Mutating a minibinder against a YgiT-type zinc finger protein

The target is a YgiT-type zinc finger protein from Paenibacillus.

Target sequence: MTLRTRCLCGSQAQLQYKNERGRIRDKVVRIRNVPVIYCEDCQESFMTGLVSLSFAERVKRAVELGVNELEF

Starting binder sequence: HKMSIKEIKKIIIEILKEFAQEVRQQPLSKSEIAAYFEAFNQLVKAAIILLKREARRKKKEGDPEYLQYRKLIKIIRSLYQEFLDVVFRLLDNQ

Computed backbone of the complex, before any changes:
Amino acid sequence: MTLRTRCLCGSQAQLQYKNERGRIRDKVVRIRNVPVIYCEDCQESFMTGLVSLSFAERVKRAVELGVNELEF
Amino acid sequence: HKMSIKEIKKIIIEILKEFAQEVRQQPLSKSEIAAYFEAFNQLVKAAIILLKREARRKKKEGDPEYLQYRKLIKIIRSLYQEFLDVVFRLLDNQ
């Protein structure tokens, strides 16, 4: 199951694909089309643990390549 | 019994210390790292939701204490960044 439909607050949450910024020390990179779970009631987005790990790996890869932006 | 914001912050700090200690003692699998991410994500989200709610209530009352709650949100986000820094060091060693 790759989608989450419920927020911690109990309300319905929706999958969205957002551009997210990541930081390693003084380098900031953008990762495009990250799958996040958005709750309108809380007005917060969050990632699952697996997505967060993948996001961290993409941030590291972007920094290694010397680019400011990379696709999720 | 409702868990206070102070208790949530303490738990986040304790888990961060445990994670840092685990990383020093042995390699962690990707599934173990993802599990730490899940725990941190849920705790940080809960803390931020509660802090935002309290800040909004205090601001509506005209109570300047709302600024303390916003400061706490910054502290919680800083703790999450410390967790990320440990993850990046771990990924560098693999």
């Amino acid at each position: 199951m790759t989608l989450r439909t419920r927020c911690l607050c109990g309300s319905q949450a929706q999958l969205q694909y957002k551009n997210e910024r990541g930081r390693i020390r003084d380098k900031v990179v953008r990762i495009r089309n990250v799958p996040v779970i958005y709750c309108e009631d809380c007005q917060e987005s969050f990632m699952t643990g697996l997505v967060s790990l993948s996001f961290a790996e993409r941030v590291k890869r972007a920094v290694e390549l010397g680019v400011n932006e990379l696709e999720f | 019994h409702k868990m206070s914001i102070k208790e949530i912050k303490k738990i986040i700090i304790e888990i961060l210390k445990e994670f840092a200690q685990e990383v020093r003692q042995q390699p962690l699998s990707k599934s173990e790292i993802a599990a730490y991410f899940e725990a941190f994500n849920q705790l940080v989200k809960a803390a931020i939701i509660l802090l935002k709610r309290e800040a909004r209530r205090k601001k509506k009352e005209g109570d300047p204490e709302y600024l303390q709650y916003r400061k706490l949100i910054k502290i919680i986000r800083s703790l999450y960044q410390e967790f990320l820094d440990v993850v990046f060091r771990l990924l560098d060693n693999q």

All structures and binding outcomes here come from computation, and none has been measured.

1. F88Y brings no predicted change from the starting design, our first incumbent. On the binder's third helix, Phe88 rests against the target's Ile24, Ala56 and Val59. Tyrosine keeps Ile24 and Ala56 but loses Val59, so this hydrophobic patch seems to accept the extra hydroxyl without rewarding it. Phenylalanine stays.

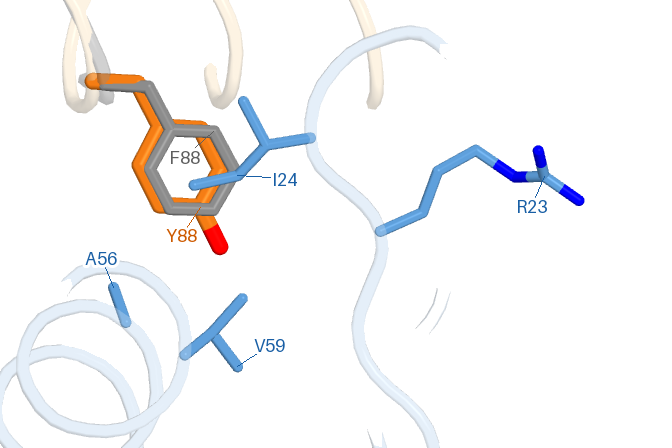
F88Y beside target Arg23, Ile24, Ala56 and Val59, with the old side chain gray, the new one orange and target residues blue. Here and below, any dashes link polar atoms that lie close in one sampled model; the text follows the consensus of the predictions, so the two can differ.

2. F37L, K45R and F88V together are likely to be detrimental to binding. On the second helix, Leu37 keeps the phenylalanine's contacts with target Gly49, Ser52 and Leu53, while Arg45 holds target Phe46 but lets go of Leu8. Val88 still reaches its patch and adds target Lys60, which binder Leu91 loses. The contacts explain little here. Shrinking two aromatic residues may bury less surface, but no mutation is isolated, and none is kept.

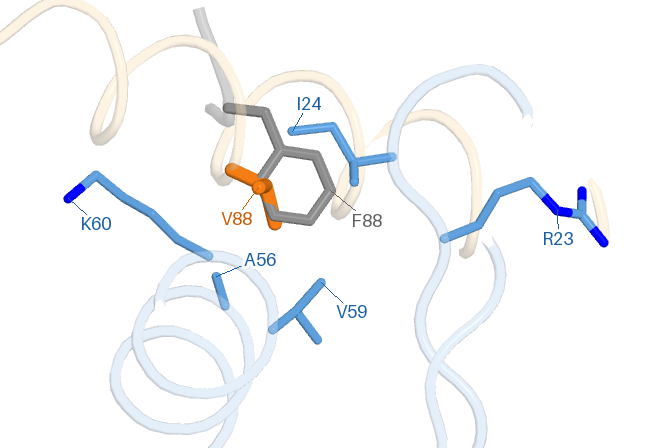
F88V with target Arg23, Ile24, Ala56, Val59 and Lys60.

3. When introduced together, K45R, V87Y and L91M are predicted to impair binding severely. In the incumbent, Lys45 lies against target Leu8 and Phe46, Val87 grazes Ala56, and Leu91 covers Ala56, Glu57 and Lys60. The variant cannot be placed reliably on the target and is dropped. A bulky tyrosine could crowd the target helix, but that is only a guess.

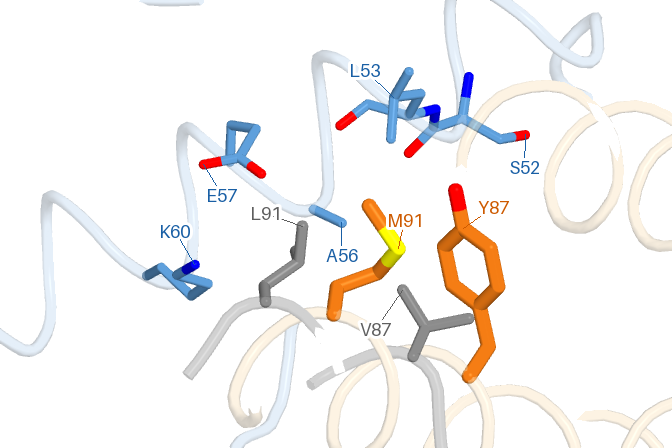
L91M and V87Y with target Ser52, Leu53, Ala56, Glu57 and Lys60.

4. The modelled effect of F37Q on target engagement is a large reduction, so the incumbent stands. Binder Phe37 covers Gly49, Ser52 and Leu53 on the target helix, and with glutamine no dependable arrangement of the complex emerges. I infer that this site needs a nonpolar side chain, since an amide would give up its water with little in return.

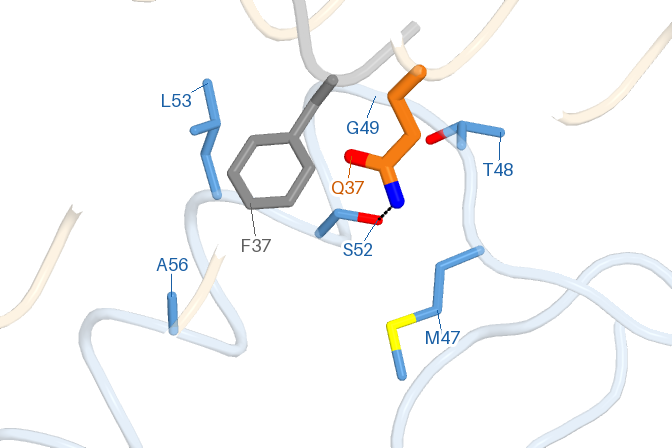
F37Q with target Met47, Thr48, Gly49, Ser52, Leu53 and Ala56.

5. A46N weakens predicted binding and is discarded. Binder Ala46, on the second helix, only brushes target Leu8, and asparagine makes an equally faint contact with Glu44. Farther away, binder Asp92 stops packing against target Lys60. These small changes hardly explain the result, though asparagine's poor helix propensity may contribute.

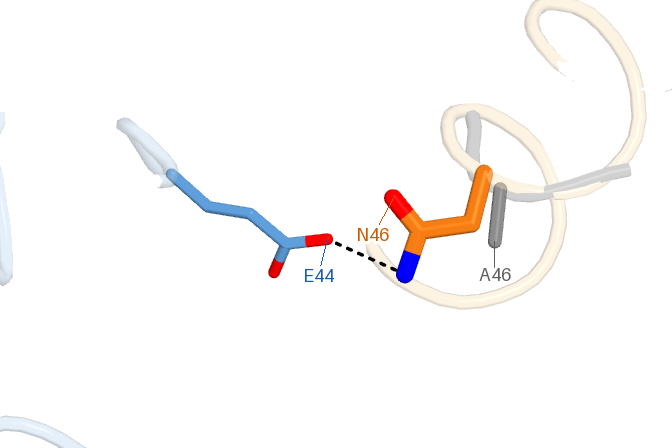
A46N near target Glu44, with the old binder laid onto the new pose.

6. For E38Q, K45F and I49T together, the prediction is essentially no change from the incumbent. Gln38 preserves the hydrogen bond to the backbone of target Gly49, so that bond does not need a charge. Phe45 trades target Leu8 for a broader footing on Cys7, Cys42, Glu44, Ser45 and Phe46, and Thr49 still touches Cys42. The mutations may each be neutral or may offset one another. None is carried forward.

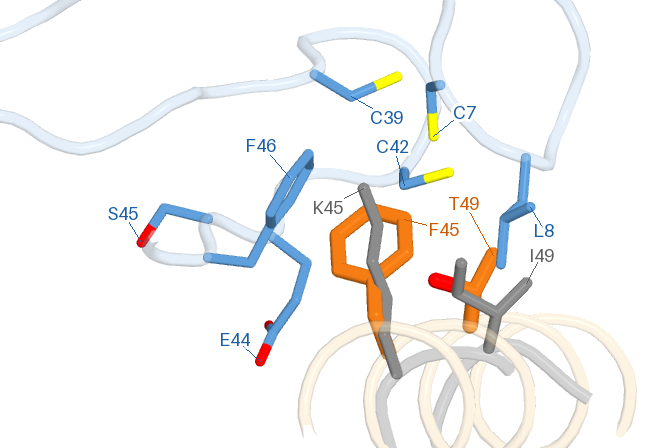
K45F and I49T with target Cys7, Leu8, Cys39, Cys42, Glu44, Ser45 and Phe46.

7. F37M, R53L and F88Y are likely, as a set, to be beneficial for binding, and this variant becomes the incumbent. Met37 keeps target Ser52 and Leu53, giving up Gly49, and Tyr88 retains Ile24, Ala56 and Val59. Binder Arg53 had no lasting partner, whereas leucine there meets target Cys9. Binder Ile49 also reaches Cys9, and binder Arg56 hydrogen-bonds to the backbone of target Asp41. Added nonpolar cover on the cysteine-bearing loops is a plausible cause, and F88Y alone was neutral, but the credit belongs to the combination.

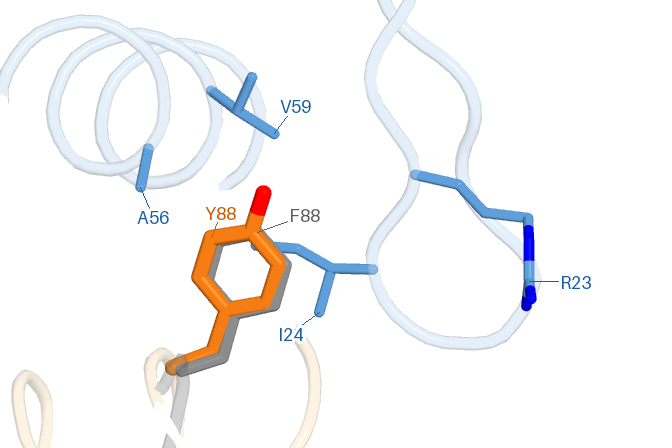
F88Y with target Arg23, Ile24, Ala56 and Val59.

8. Introducing N41K, I49T and Q81M greatly impairs modelled binding, and all are discarded. In the incumbent, Asn41 hydrogen-bonds to target Ser52 and the Met47 backbone, Ile49 nestles among Cys7, Leu8, Cys9, Cys42 and Phe46, and Gln81 bonds to the Arg23 backbone. The variant has no trustworthy binding geometry. Thr49 was tolerated in variant 6, so I suspect the loss of the two amides, though the background differs.

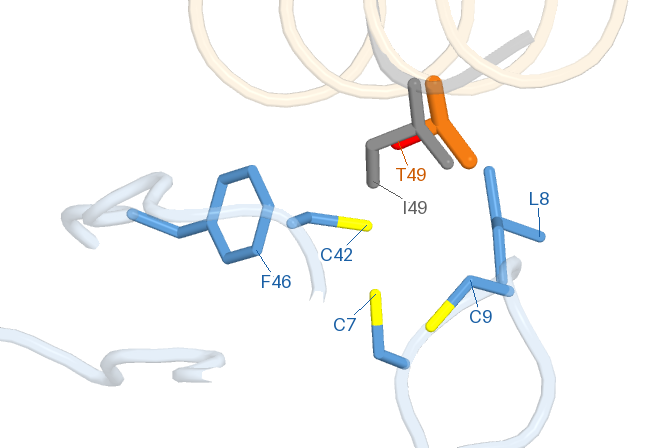
I49T with target Cys7, Leu8, Cys9, Cys42 and Phe46, the variant laid onto the earlier design's pose.

9. With K30R, I49E and R77M, predicted engagement is reduced, and the incumbent stays. Arg30 keeps the lysine's contact with target Leu53 and salt bridge to Glu57, adding a hydrogen bond to Ser54. Glu49, however, leaves the nonpolar site and sits near target Glu44, while Met77 gives up the salt bridge to that same glutamate. The binder settles differently, and its Asn41 and Lys52 lose their bonds to target backbone. Worse electrostatics around Glu44 is a reasonable reading, although nothing is isolated.

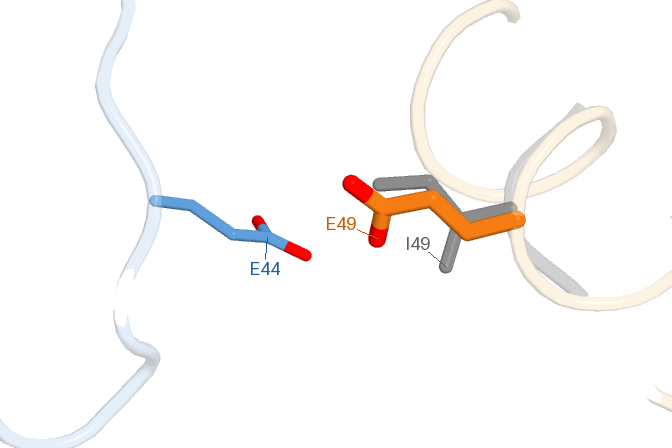
I49E near target Glu44, with the old binder laid onto the new pose.

10. K52Q sharply weakens computed binding and is not kept. On the second helix, Lys52 forms a salt bridge with target Glu44 and a hydrogen bond to the Cys42 backbone. Glutamine still touches Glu44 and hydrogen-bonds to it, but both of the lysine's bonds are gone, and binder Leu53 comes away from target Cys9. A neutral hydrogen bond is apparently a poor substitute for lysine's charge and reach.

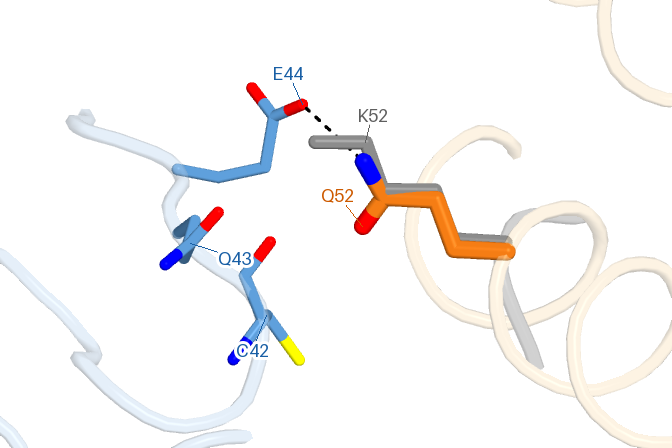
K52Q with target Cys42, Gln43 and Glu44.

11. I49K is a large predicted regression from the incumbent. Lysine touches target Cys42 and bonds to its backbone, but abandons the isoleucine's contacts with Cys7, Leu8, Cys9 and Phe46. Binder Lys52 loses its own bond to Cys42, and both it and binder Ile48 lose packing against target Glu44. Taken with the glutamate and threonine variants, this suggests that position 49 suits an uncharged, branched side chain. Isoleucine stays.

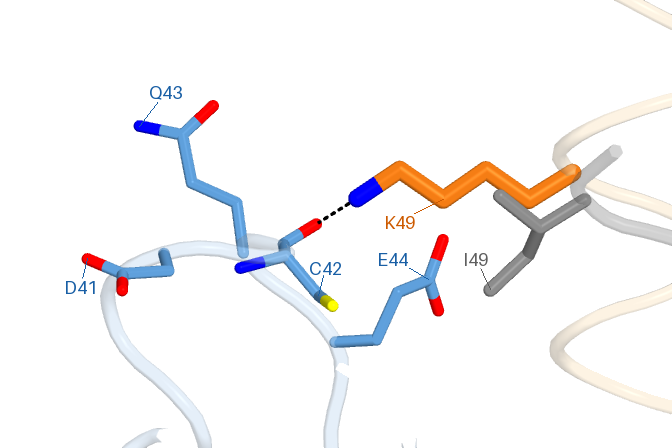
I49K with target Asp41, Cys42, Gln43 and Glu44, the old binder laid onto the new pose.

12. K45F is likely to benefit binding, and it joins the incumbent. Lys45 touched only target Phe46, whereas the ring lies along the strand formed by Glu44, Ser45 and Phe46. Binder Asn41 and Gln42 now also meet Phe46, and binder Glu38 meets Thr48, although Ile49 loses target Cys9. A flat, nonpolar side chain probably covers this strand better than a flexible, charged one. In variant 6, the companion mutations or the different background may have hidden that gain.

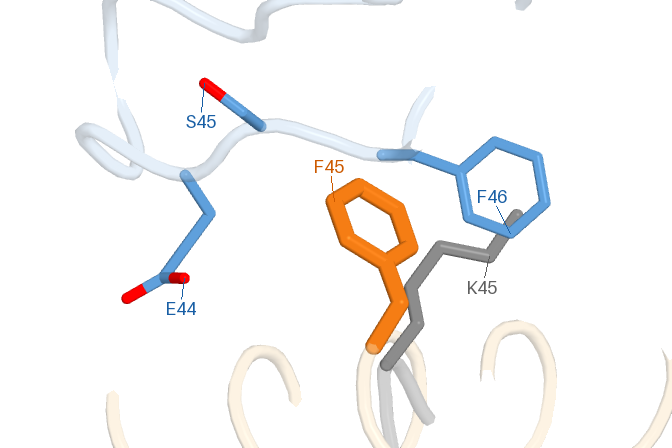
K45F with target Glu44, Ser45 and Phe46.

13. When introduced into this binder, M3P has no appreciable effect on predicted binding. The residue sits in a loop near the binder's amino terminus, and neither side chain engages the target. Proline's stiffer backbone seems to matter little there, and methionine remains.

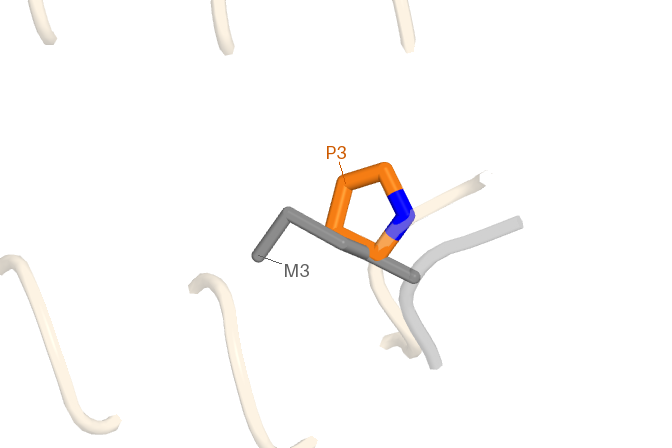
M3P, with no target residue near enough to be drawn.

14. The computed effect of Y88I on target engagement is a steep decline, so tyrosine stays. Isoleucine still touches target Ile24, Ala56 and Val59, but not Lys60. Binder Asp92 ends up near the similarly charged target Glu64, while binder Ala34 loses target Leu50 and Leu53, and binder Glu38 loses Thr48. The ring may help seat both binding helices. That fits the near equivalence of phenylalanine and tyrosine, and the decline of the variant carrying valine.

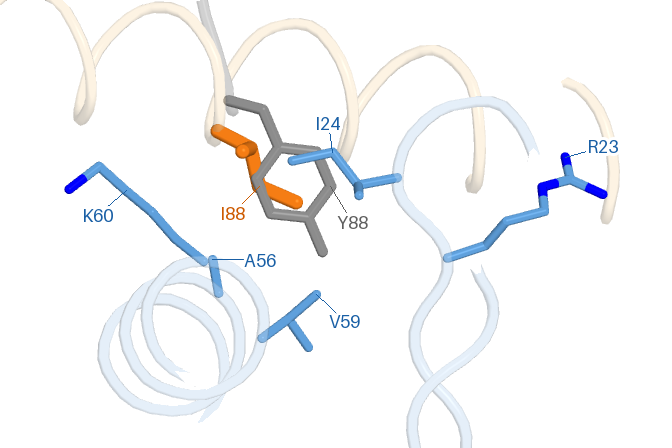
Y88I with target Arg23, Ile24, Ala56, Val59 and Lys60.

15. M37Q, N41D and Y88L together greatly weaken predicted binding and are dropped. No credible complex emerges, so we can only consider what is removed: Met37's nonpolar contact with target Ser52 and Leu53, Asn41's ability to donate hydrogen bonds, and the ring at 88. Each is a plausible cost, and glutamine at 37 was damaging alone in variant 4, but their shares cannot be separated.

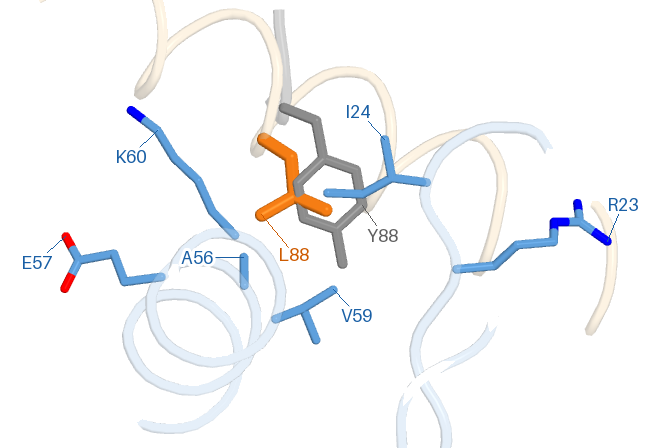
Y88L with target Arg23, Ile24, Ala56, Glu57, Val59 and Lys60.

16. E18T gives no real change from the incumbent in the prediction. It lies on the binder's first helix, where neither glutamate nor threonine keeps any contact with the target. Removing this charge seems immaterial to the interface, and the mutation is not adopted.

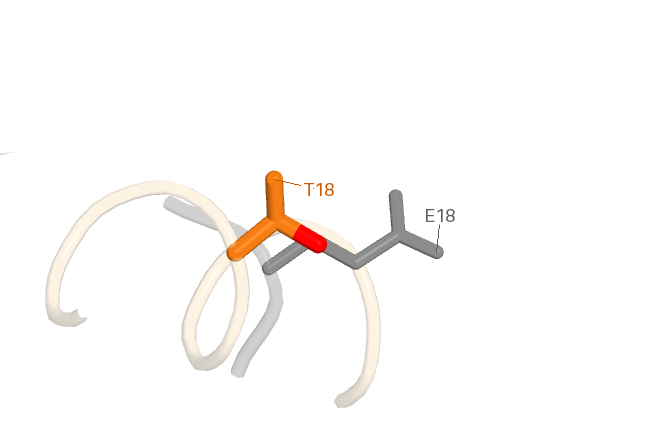
E18T, with no target residue within drawing range.

17. L50M is likely to be neutral for binding. Binder Leu50, on the second helix, touches target Leu8, and methionine does not sustain that contact. Since losing it costs nothing evident, it is probably peripheral. Leucine is retained.

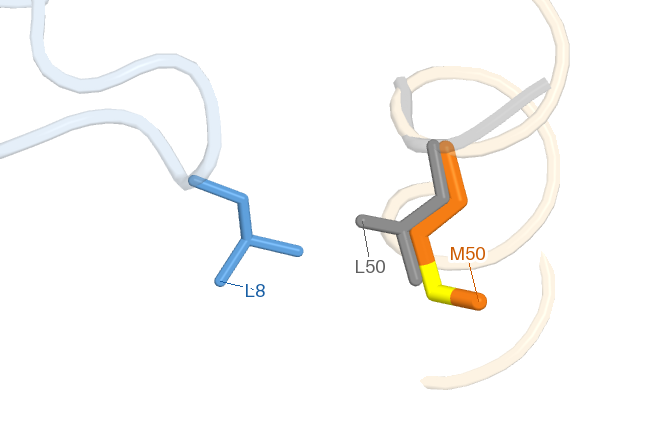
L50M beside target Leu8.

18. Introduced together, Q26K, Q42I and L50M leave modelled binding about where it was. Binder residue 26 is in a loop and engages the target as neither glutamine nor lysine. Ile42 touches target Phe46 as glutamine did, and Met50 again lets go of Leu8. Binder Glu38 picks up packing against target Gly49 to no evident advantage, and the incumbent stands.

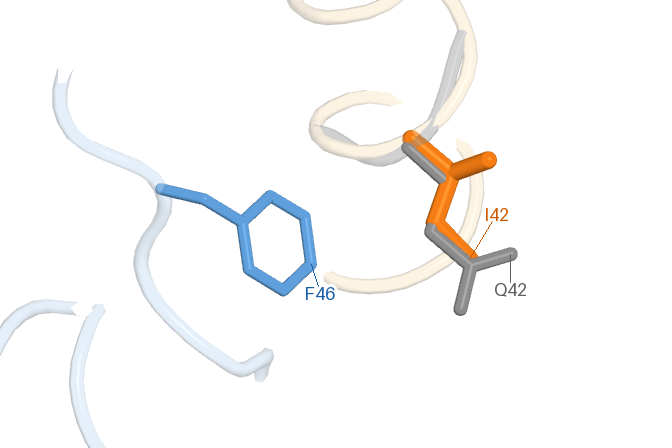
Q42I beside target Phe46.

The best design overall is variant 12, carrying F37M, K45F, R53L and F88Y. It is predicted to bind far better than the starting design, and its interface is modelled with confidence.

Final binder sequence: HKMSIKEIKKIIIEILKEFAQEVRQQPLSKSEIAAYMEAFNQLVFAAIILLKLEARRKKKEGDPEYLQYRKLIKIIRSLYQEFLDVVYRLLDNQ

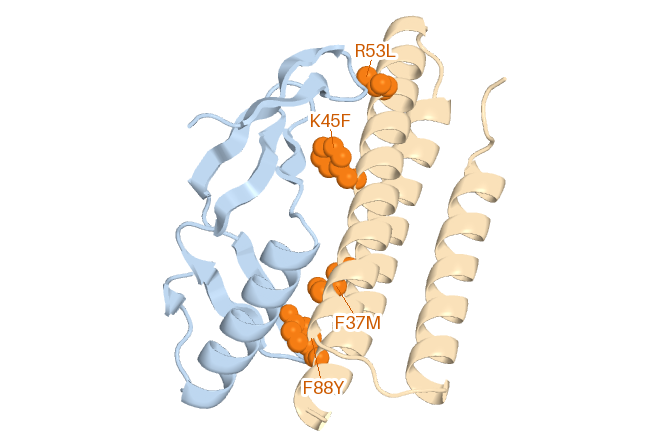
The whole final complex, with the target pale blue, the binder pale orange and the side chains that differ from the start as orange spheres.

The predictions favor a binder that covers two areas of this target with its second and third helices. Against the target helix, they favor a nonpolar residue at binder position 37, methionine or phenylalanine, over Ser52 and Leu53, and an aromatic ring at 88 over Ile24, Ala56 and Val59. Along the target's strand and cysteine-bearing loops, they favor phenylalanine at 45 and isoleucine at 49. Leucine at 53 covers target Cys9, though its support comes only from a combined variant.

Among the polar contacts, the clearest preference is for binder Lys52, paired with target Glu44 and the Cys42 backbone. The favored design also keeps binder Asn41 bonded to target Met47 and Ser52, Gln81 to the Arg23 backbone, and salt bridges from Lys30 to Glu57, Arg77 to Glu44 and Asp92 to Lys60, none tested alone. The predictions argue against glutamine at 37 or 52, asparagine at 46, a charge at 49 and a smaller aliphatic residue at 88. They are largely indifferent to the changes tried at binder positions 3, 18, 26, 42 and 50.